Q: The target is the Stage 0 sporulation protein A homolog from Heliorestis: MTSAERKENKQAILLAEDSSVQQLVIVRQLKKLGYTNLTTVSNGQEAMAMVKAYEYALILMDCEMPILDGFEATLLIRDYEFKLGRHTPIIAVSGHSFDNNAQRYLEKGMDDCLIKPIKIEELKILLEKYLS

The starting minibinder is: MPASEAEKRFINRVRFYLNYALKKDPEDDAQMVQFLLNELKKLDFKSKKFPEIVEELGKKFYKKTKNEESKKLVEKIFEVLKSN

This is the structural model for those sequences.
């Protein structure tokens, strides 16, 4: 009964992060929290391609990526999704303290923000807020 | 009574989509307002502040949009806000 009582969460999470080290850290944190359906991409263009191919429950979007940054990718995702009646939660992941001005990332179409380095307790609270 | 998390998230969507719609092609303008109307119909809102905030955002958009279909859809949003 122990494994049957452990709450594994199969909701699909997309992580867009260009640093392979940061990807591994965040993936490990997500797995510790019970989230096992994880997809990683390394830039905003790949993130948009995955959103077209699959419906995610939540996106962790690094703001500072090459090729297409997280804000640009978010706008493309919003433009794509509203036509389908969708609004996937997108959480900004940032190395900057501009998250204290929630208005800025909300104006870009994001739903919330986490500041690097991500603390697992903050990640847990945020995921519970946006995932049922 | 404070706004629920679902109410706060809808308010944030209204701010984003209505501002973004003013920058778009008129047909996308109406589609974005229709999207918000559909989401509002699914929401069980109880806070007194919620309809006031959504109405204020809708009125700002109503004054700025040149799309008559969008104006009619915003009027439907106002109707749903009053019927709760």
């Amino acid at each position: 009964m122990t494994s049957a009582e452990r709450k594994e969460n199969k909701q699909a999470i997309l992580l867009a992060e260009d640093s392979s080290v940061q990807q591994l850290v965040i993936v490990r944190q997500l797995k510790k929290l019970g989230y096992t359906n994880l997809t990683t991409v390394s830039n905003g263009q790949e993130a948009m391609a995955m959103v077209k191919a699959y419906e995610y429950a939540l996106i962790l979007m690094d703001c500072e990526m090459p090729i297409l940054d997280g804000f640009e990718a978010t706008l493309l995702i919003r433009d794509y999704e509203f036509k389908l009646g969708r609004h996937t939660p997108i959480i900004a992941v940032s190395g900057h303290s501009f998250d204290n001005n929630a208005q800025r990332y909300l104006e870009k179409g994001m739903d919330d923000c986490l500041i690097k380095p991500i603390k697992i307790e903050e990640l847990k609270i945020l995921l519970e807020k946006y995932l049922s | 009574m404070p706004a629920s998390e679902a109410e706060k998230r809808f308010i944030n969507r209204v701010r984003f989509y209505l501002n973004y719609a003013l920058k778009k092609d008129p047909e996308d303008d109406a589609q974005m307002v229709q999207f918000l109307l559909n989401e509002l119909k699914k929401l069980d809102f109880k806070s007194k502040k919620f309809p006031e905030i959504v109405e204020e955002l809708g009125k700002k958009f109503y004054k700025k949009t040149k799309n008559e279909e969008s104006k009619k859809l915003v009027e439907k949003i106002f109707e749903v806000l009053k019927s709760n």

A: Every structure and binding effect here is computed, not measured.

Q: Sort the binder swaps Arg13Lys/Arg15Pro/Glu39Gly into one of three bins: stronger, weaker or no change.

A: Much weaker, as predicted, with no reliable placement on the target. Arg13, in helix 1, starts against target His87, while Arg15 and Glu39 have no lasting contacts. Proline and glycine may destabilize the helices.

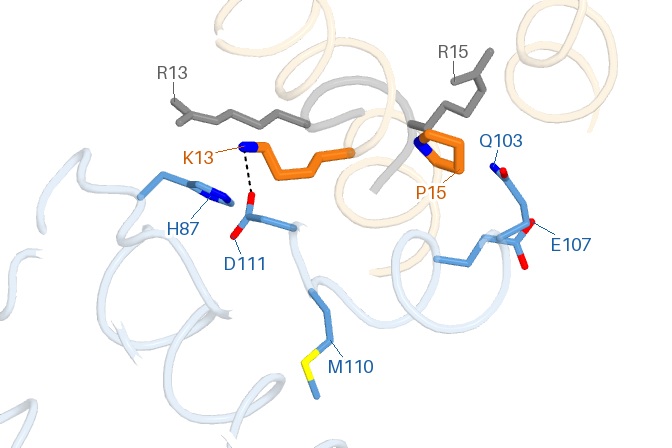
Arg13Lys/Arg15Pro near target His87 and Gln103, with old side chains gray, new ones orange and target residues blue. These views use one predicted model apiece and draw its polar contacts as dashes; only those that persist from model to model count as bonds in the text.

Q: Is Arg13Glu/Phe16Met a stronger binder than the starting design?

A: No, it is predicted to be far weaker, and its position is uncertain. The charge beside target His87 reverses, and helix 1 loses the ring nestled against target Leu75, Arg78, Lys108 and Gly109. Either could matter.

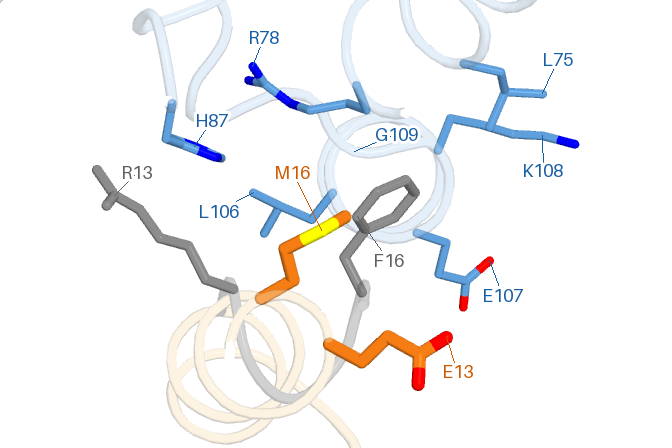
Arg13Glu/Phe16Met with target Leu75, Arg78, His87 and Lys108.

Q: Statement: Asn12Lys/Asp28Ser would impair recognition of the target. True?

A: True, severely, in the prediction. Lys12 keeps the contact with target Leu106 and adds a hydrogen bond to target Asp111's backbone. In helix 2, Ser28 removes a charge near target Asp79's like charge, but only grazes target Phe82, which Asp28 rests against. These contacts hardly explain so large a drop.

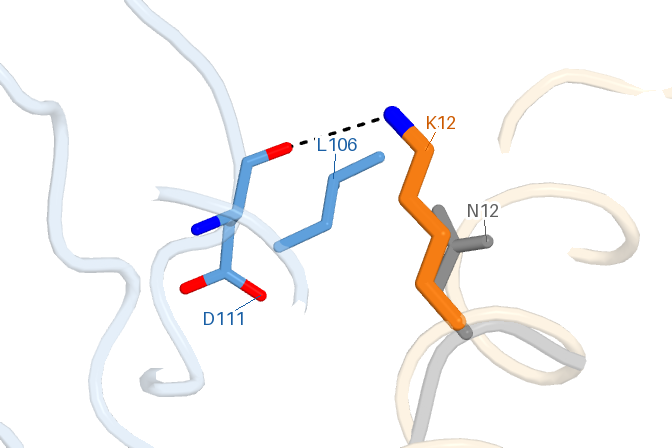
Asn12Lys with target Leu106 and Asp111.

Q: What is your best estimate for Arg9Met/Phe16Leu/Asp28Ser: does it strengthen, weaken or preserve binding?

A: Weakens it greatly, by this estimate, leaving no dependable complex. Arg9, in helix 1, normally lies against target Tyr130. Leucine is hydrophobic but may lack the flat surface that Phe16 supplies, though the other swaps cloud that inference.

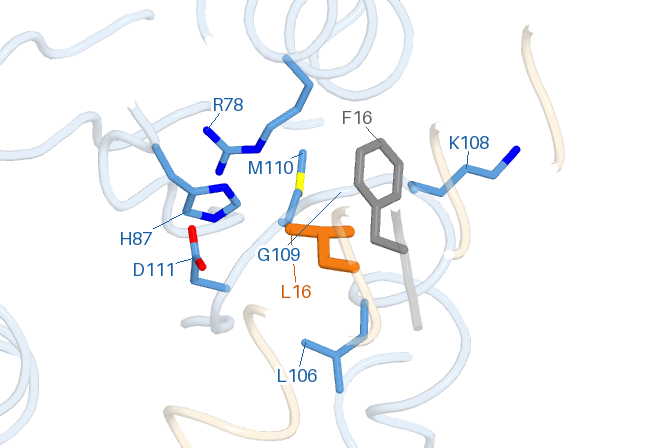
Phe16Leu, overlaid on the earlier pose, near target Arg78, Lys108 and Gly109.

Q: Would Tyr20Trp/Asp28Tyr leave binding unaffected?

A: No, predicted binding drops. Tyr20, in helix 1, touches target Leu75 and hydrogen-bonds to target Asp79. Trp20 lacks that hydroxyl and lies against target Asp79 and Phe82, while Tyr28 finds no stable partner. The binder shifts: its Leu73 and Lys76 replace Gln31 and Met32 on Phe82, and its Arg13 pairs with target Asp111.

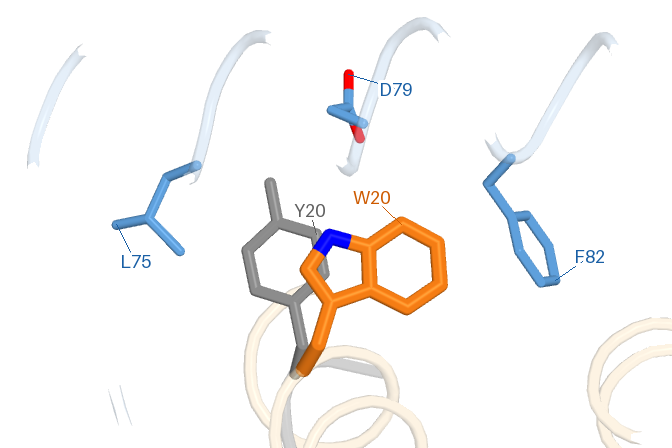
Tyr20Trp with target Leu75, Asp79 and Phe82.

Q: Which bin fits Asn12Trp/Lys24Ser: stronger, weaker or no change?

A: Much weaker, by prediction, with no clear binding position. Serine cannot make the salt bridge from Lys24, in a loop, to target Asp79, and tryptophan may crowd target Leu106.

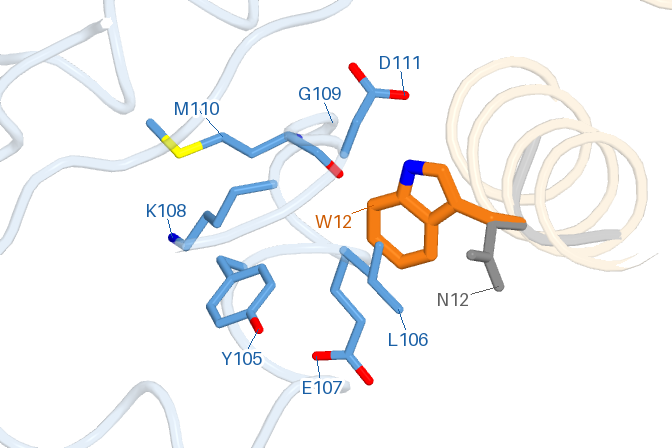
Asn12Trp, overlaid on the earlier pose, near target Tyr105 and Leu106.

Q: Is Glu5Lys/Arg9Ile/Tyr17Gly a stronger binder?

A: No, it is expected to be far weaker, and cannot be placed reliably. Helix 1 gives up Glu5's salt bridge to target Lys129, Arg9's long side chain on target Tyr130, and Tyr17's packing and hydrogen bond with target His87.

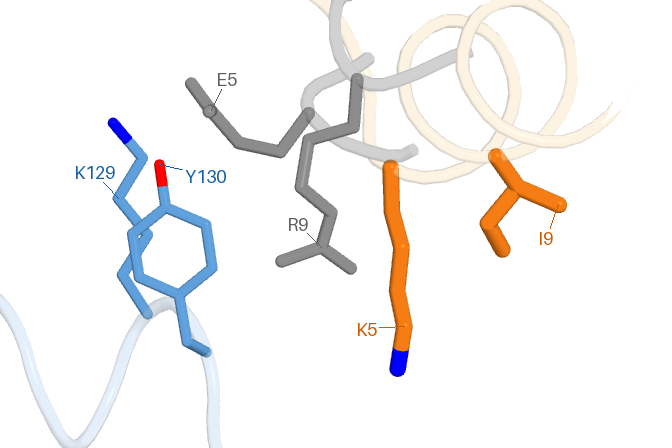
Arg9Ile/Glu5Lys, overlaid on the earlier pose, with target Lys129 and Tyr130.

Q: Statement: Glu39Gln/Leu43Phe would impair recognition. True?

A: Not true; predicted recognition improves, and this becomes the working design. Unlike Glu39, Gln39 in helix 2 hydrogen-bonds to target Gly85's backbone, plausibly because an amide can donate a hydrogen. Loop position 43 stays out of steady contact. Arg9 gains contact with target Lys129 as Glu5's bridge disappears, and Tyr17 reaches target Arg78. Neither swap can be credited alone.

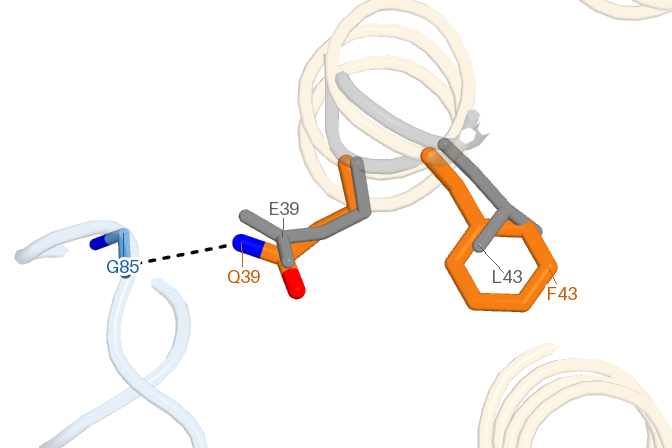
Glu39Gln/Leu43Phe with target Gly85.

Q: Your best estimate for Arg9Leu/Arg15Met/Tyr17Arg on that design?

A: It weakens binding sharply, by this estimate, and the arrangement is uncertain. Arg15 only brushes target Gln103, so losing Arg9 or Tyr17 seems likelier to matter. Arg17 may also be repelled by target Arg78.

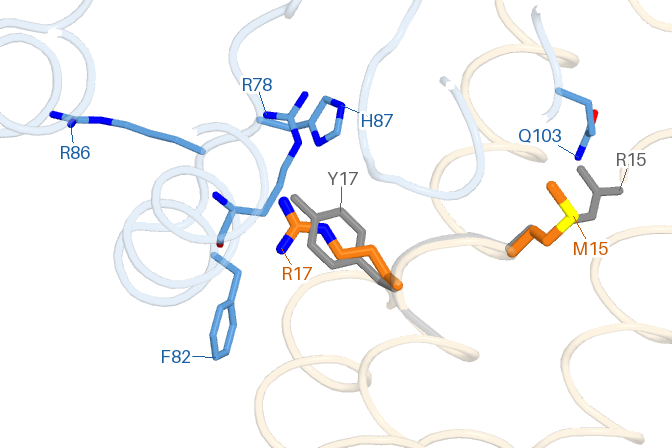
Tyr17Arg/Arg15Met, overlaid on the earlier pose, near target Arg78, His87 and Gln103.

Q: Is it true that Ala6Ser/Gln31Arg/Met32Val would leave binding unaffected?

A: Yes, essentially unaffected in the prediction, and the swaps are not kept. Position 6 makes no lasting contact. In helix 2, Val32 preserves methionine's packing on target Phe82, while Arg31 skims target Phe82 and Lys83. Tyr20 gains contact with Phe82, perhaps compensating, and Tyr17 loses target Arg78.

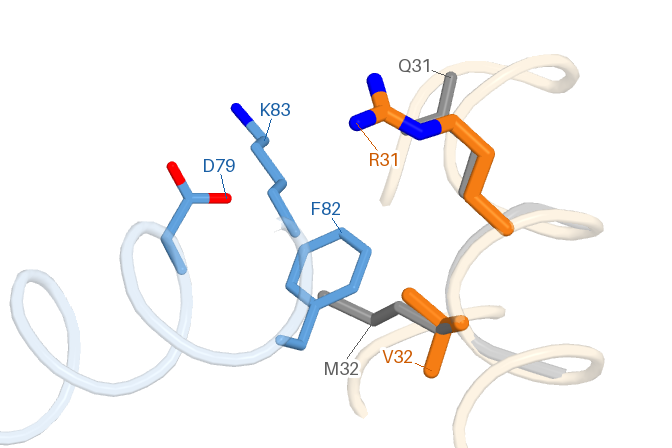
Gln31Arg/Met32Val with target Asp79, Phe82 and Lys83.

Q: Sort Asn12Thr/Gln31His: stronger, weaker or no change?

A: Much weaker, as computed, without a trustworthy complex. Asn12 and Gln31 ordinarily lean on target Leu106 and Phe82, respectively. Branched threonine or histidine's ring may fit poorly, but the cause is unresolved.

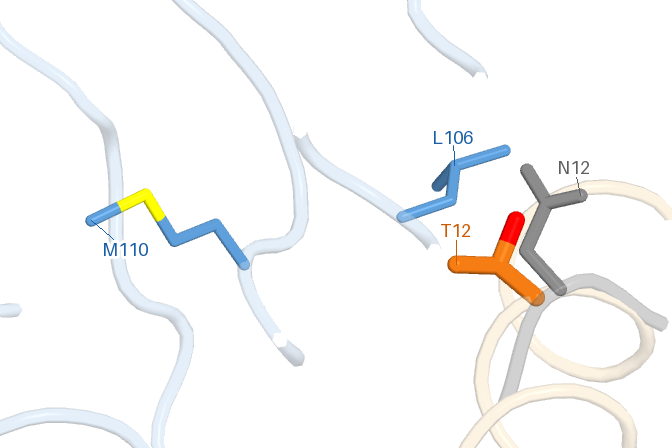
Asn12Thr with target Leu106 and Met110.

Q: Is Asp44Gly/Lys60Glu a stronger binder than the working design?

A: Yes, it is predicted to be stronger, and both swaps carry forward. Neither loop position 44 nor position 60 in helix 3 holds the target, before or after. The only new feature, Lys24 approaching like-charged target Lys83, does not explain the gain.

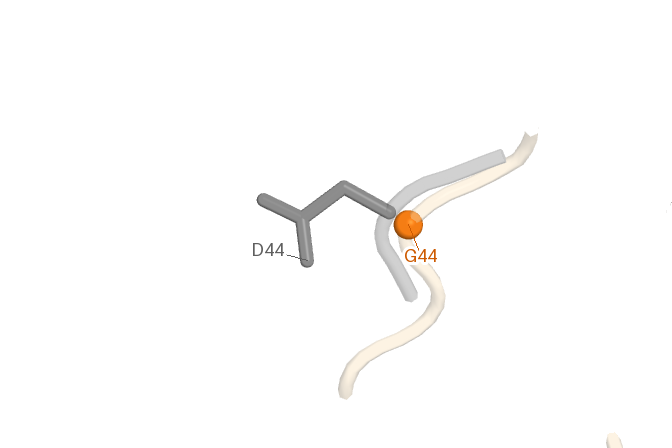
Asp44Gly, with no target residue close enough to draw.

Q: Statement: Ala3Leu/Phe78Leu would impair recognition. True?

A: Not true; modelled recognition stays steady, and the working design stands. Binder positions 3, in a loop, and 78, in helix 4, lack steady target contacts with either side chain.

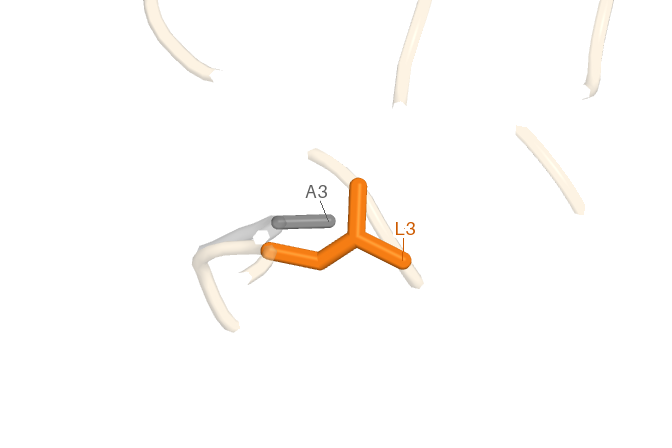
Ala3Leu, with no target residue close enough to draw.

Q: Would you estimate that Gln31Arg/Met32Tyr strengthens, weakens or preserves binding?

A: Weakens it greatly, by this estimate. Both positions still touch target Phe82, Tyr32 adds a hydrogen bond to target Asp79, and Lys24 leaves target Lys83, so the contacts offer no explanation. Arg31 is tolerated alongside Val32 in an earlier step, which casts suspicion on the bulky tyrosine.

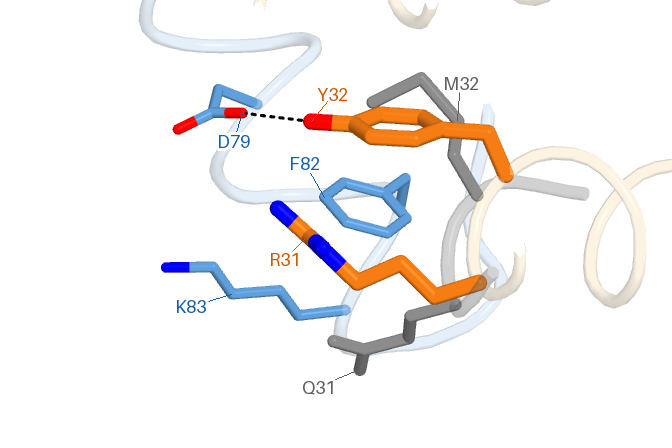
Met32Tyr/Gln31Arg with target Asp79, Phe82 and Lys83.

Q: Would Glu5Asp/Asp29Gln/Phe78Leu leave binding unaffected?

A: No, predicted binding rises, making this the working design. None of these positions holds the target directly. However, binder Asp28 now rests on target Phe82 and forms a salt bridge with target Lys83, while Lys24 moves away from that like charge. Neutralizing neighboring Asp29 may help Asp28 settle, though that swap is not isolated.

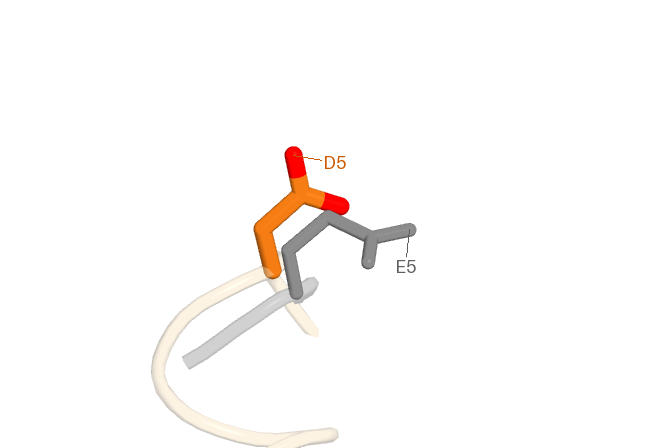
Glu5Asp, with no target residue close enough to draw.

Q: Which bin does Arg13His/Asp28Val belong in?

A: Much weaker, by prediction, with no convincing placement. Valine cannot keep Asp28's bridge to target Lys83, and histidine may lack arginine's reach along target His87.

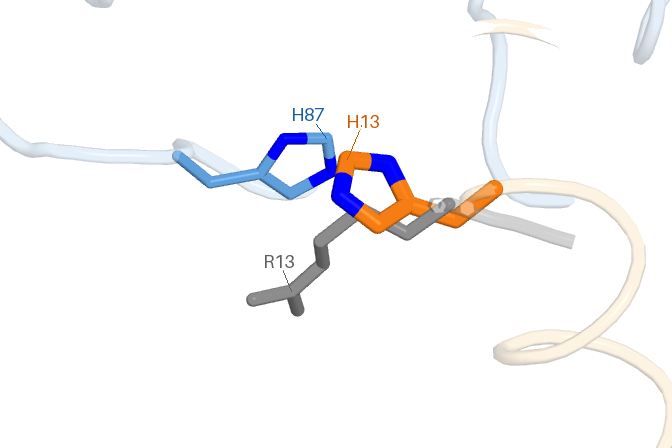
Arg13His with target His87.

Q: Is Arg13Lys/Phe16Ser/Gln39Tyr a stronger binder?

A: No, it is computed to be far weaker, and its position is unresolved. Lys13 keeps the charge near target His87, and Gln39 by now only grazes target Gly85. The likeliest culprit is Ser16, too small to cover the patch around target Leu75 and Gly109.

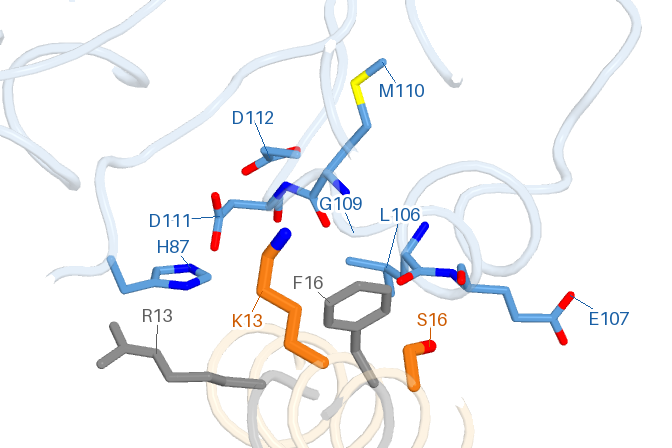
Phe16Ser/Arg13Lys, overlaid on the earlier pose, near target His87, Glu107 and Gly109.

Q: Statement: Arg9Thr/Asn12Asp/Met32Phe would impair recognition. True?

A: True, predicted recognition is badly impaired, and no reliable complex emerges. Thr9 may fall short of target Lys129 and Tyr130, Asp12 puts a charge by hydrophobic target Leu106, and Phe32 may crowd target Phe82.

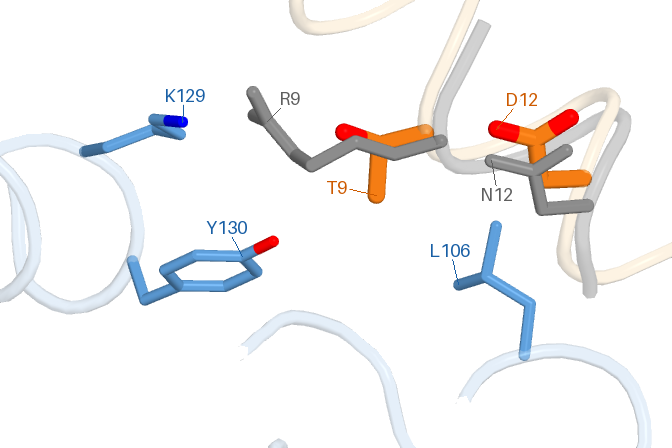
Arg9Thr/Asn12Asp, overlaid on the earlier pose, with target Leu106, Lys129 and Tyr130.

Q: Which design is best overall?

A: The one carrying Glu5Asp/Asp29Gln/Glu39Gln/Leu43Phe/Asp44Gly/Lys60Glu/Phe78Leu, predicted to bind far better than the start, with a confidently modelled interface: MPASDAEKRFINRVRFYLNYALKKDPEDQAQMVQFLLNQLKKFGFKSKKFPEIVEELGKEFYKKTKNEESKKLVEKILEVLKSN

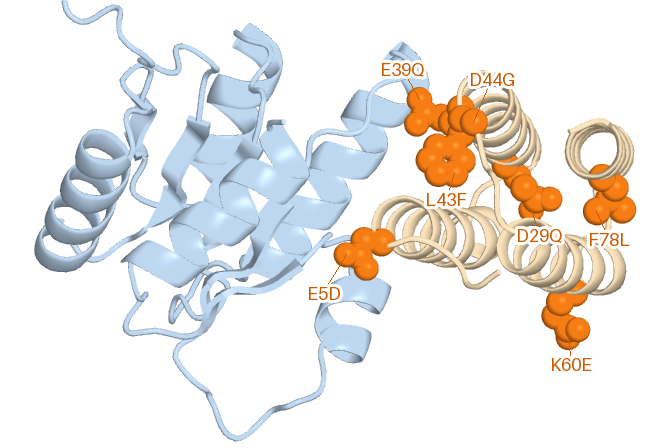
The final complex, target pale blue and binder pale orange, with side chains that differ from the start as orange spheres.

Q: What does this target want from a binder?

A: The predictions favor aromatic rings along helix 1: Phe16 against target Leu75, Arg78 and Glu107 to Gly109, with Tyr17 and Tyr20 hydrogen-bonding to target His87 and Asp79, respectively. Around them, long Arg9 lies on target Lys129 and Tyr130, Arg13 on target His87, and small, neutral Asn12 on target Leu106.

They also favor complementary charges, Lys24 for target Asp79 and Asp28 for target Lys83. Binder Asp28, Gln31, Met32 and Phe35 surround target Phe82, with Phe35 extending to target Gly85 and Arg86. Position 32 appears to suit a nonaromatic hydrophobic side chain.

The predictions argue against replacing the helix 1 contacts or the two charged partners, adding a ring at 32, or putting proline in a helix. An extra hydrogen bond guarantees nothing, and the gains come from swaps at the edge of the interface or outside it. Because swaps always come in groups, each single-position preference remains an inference.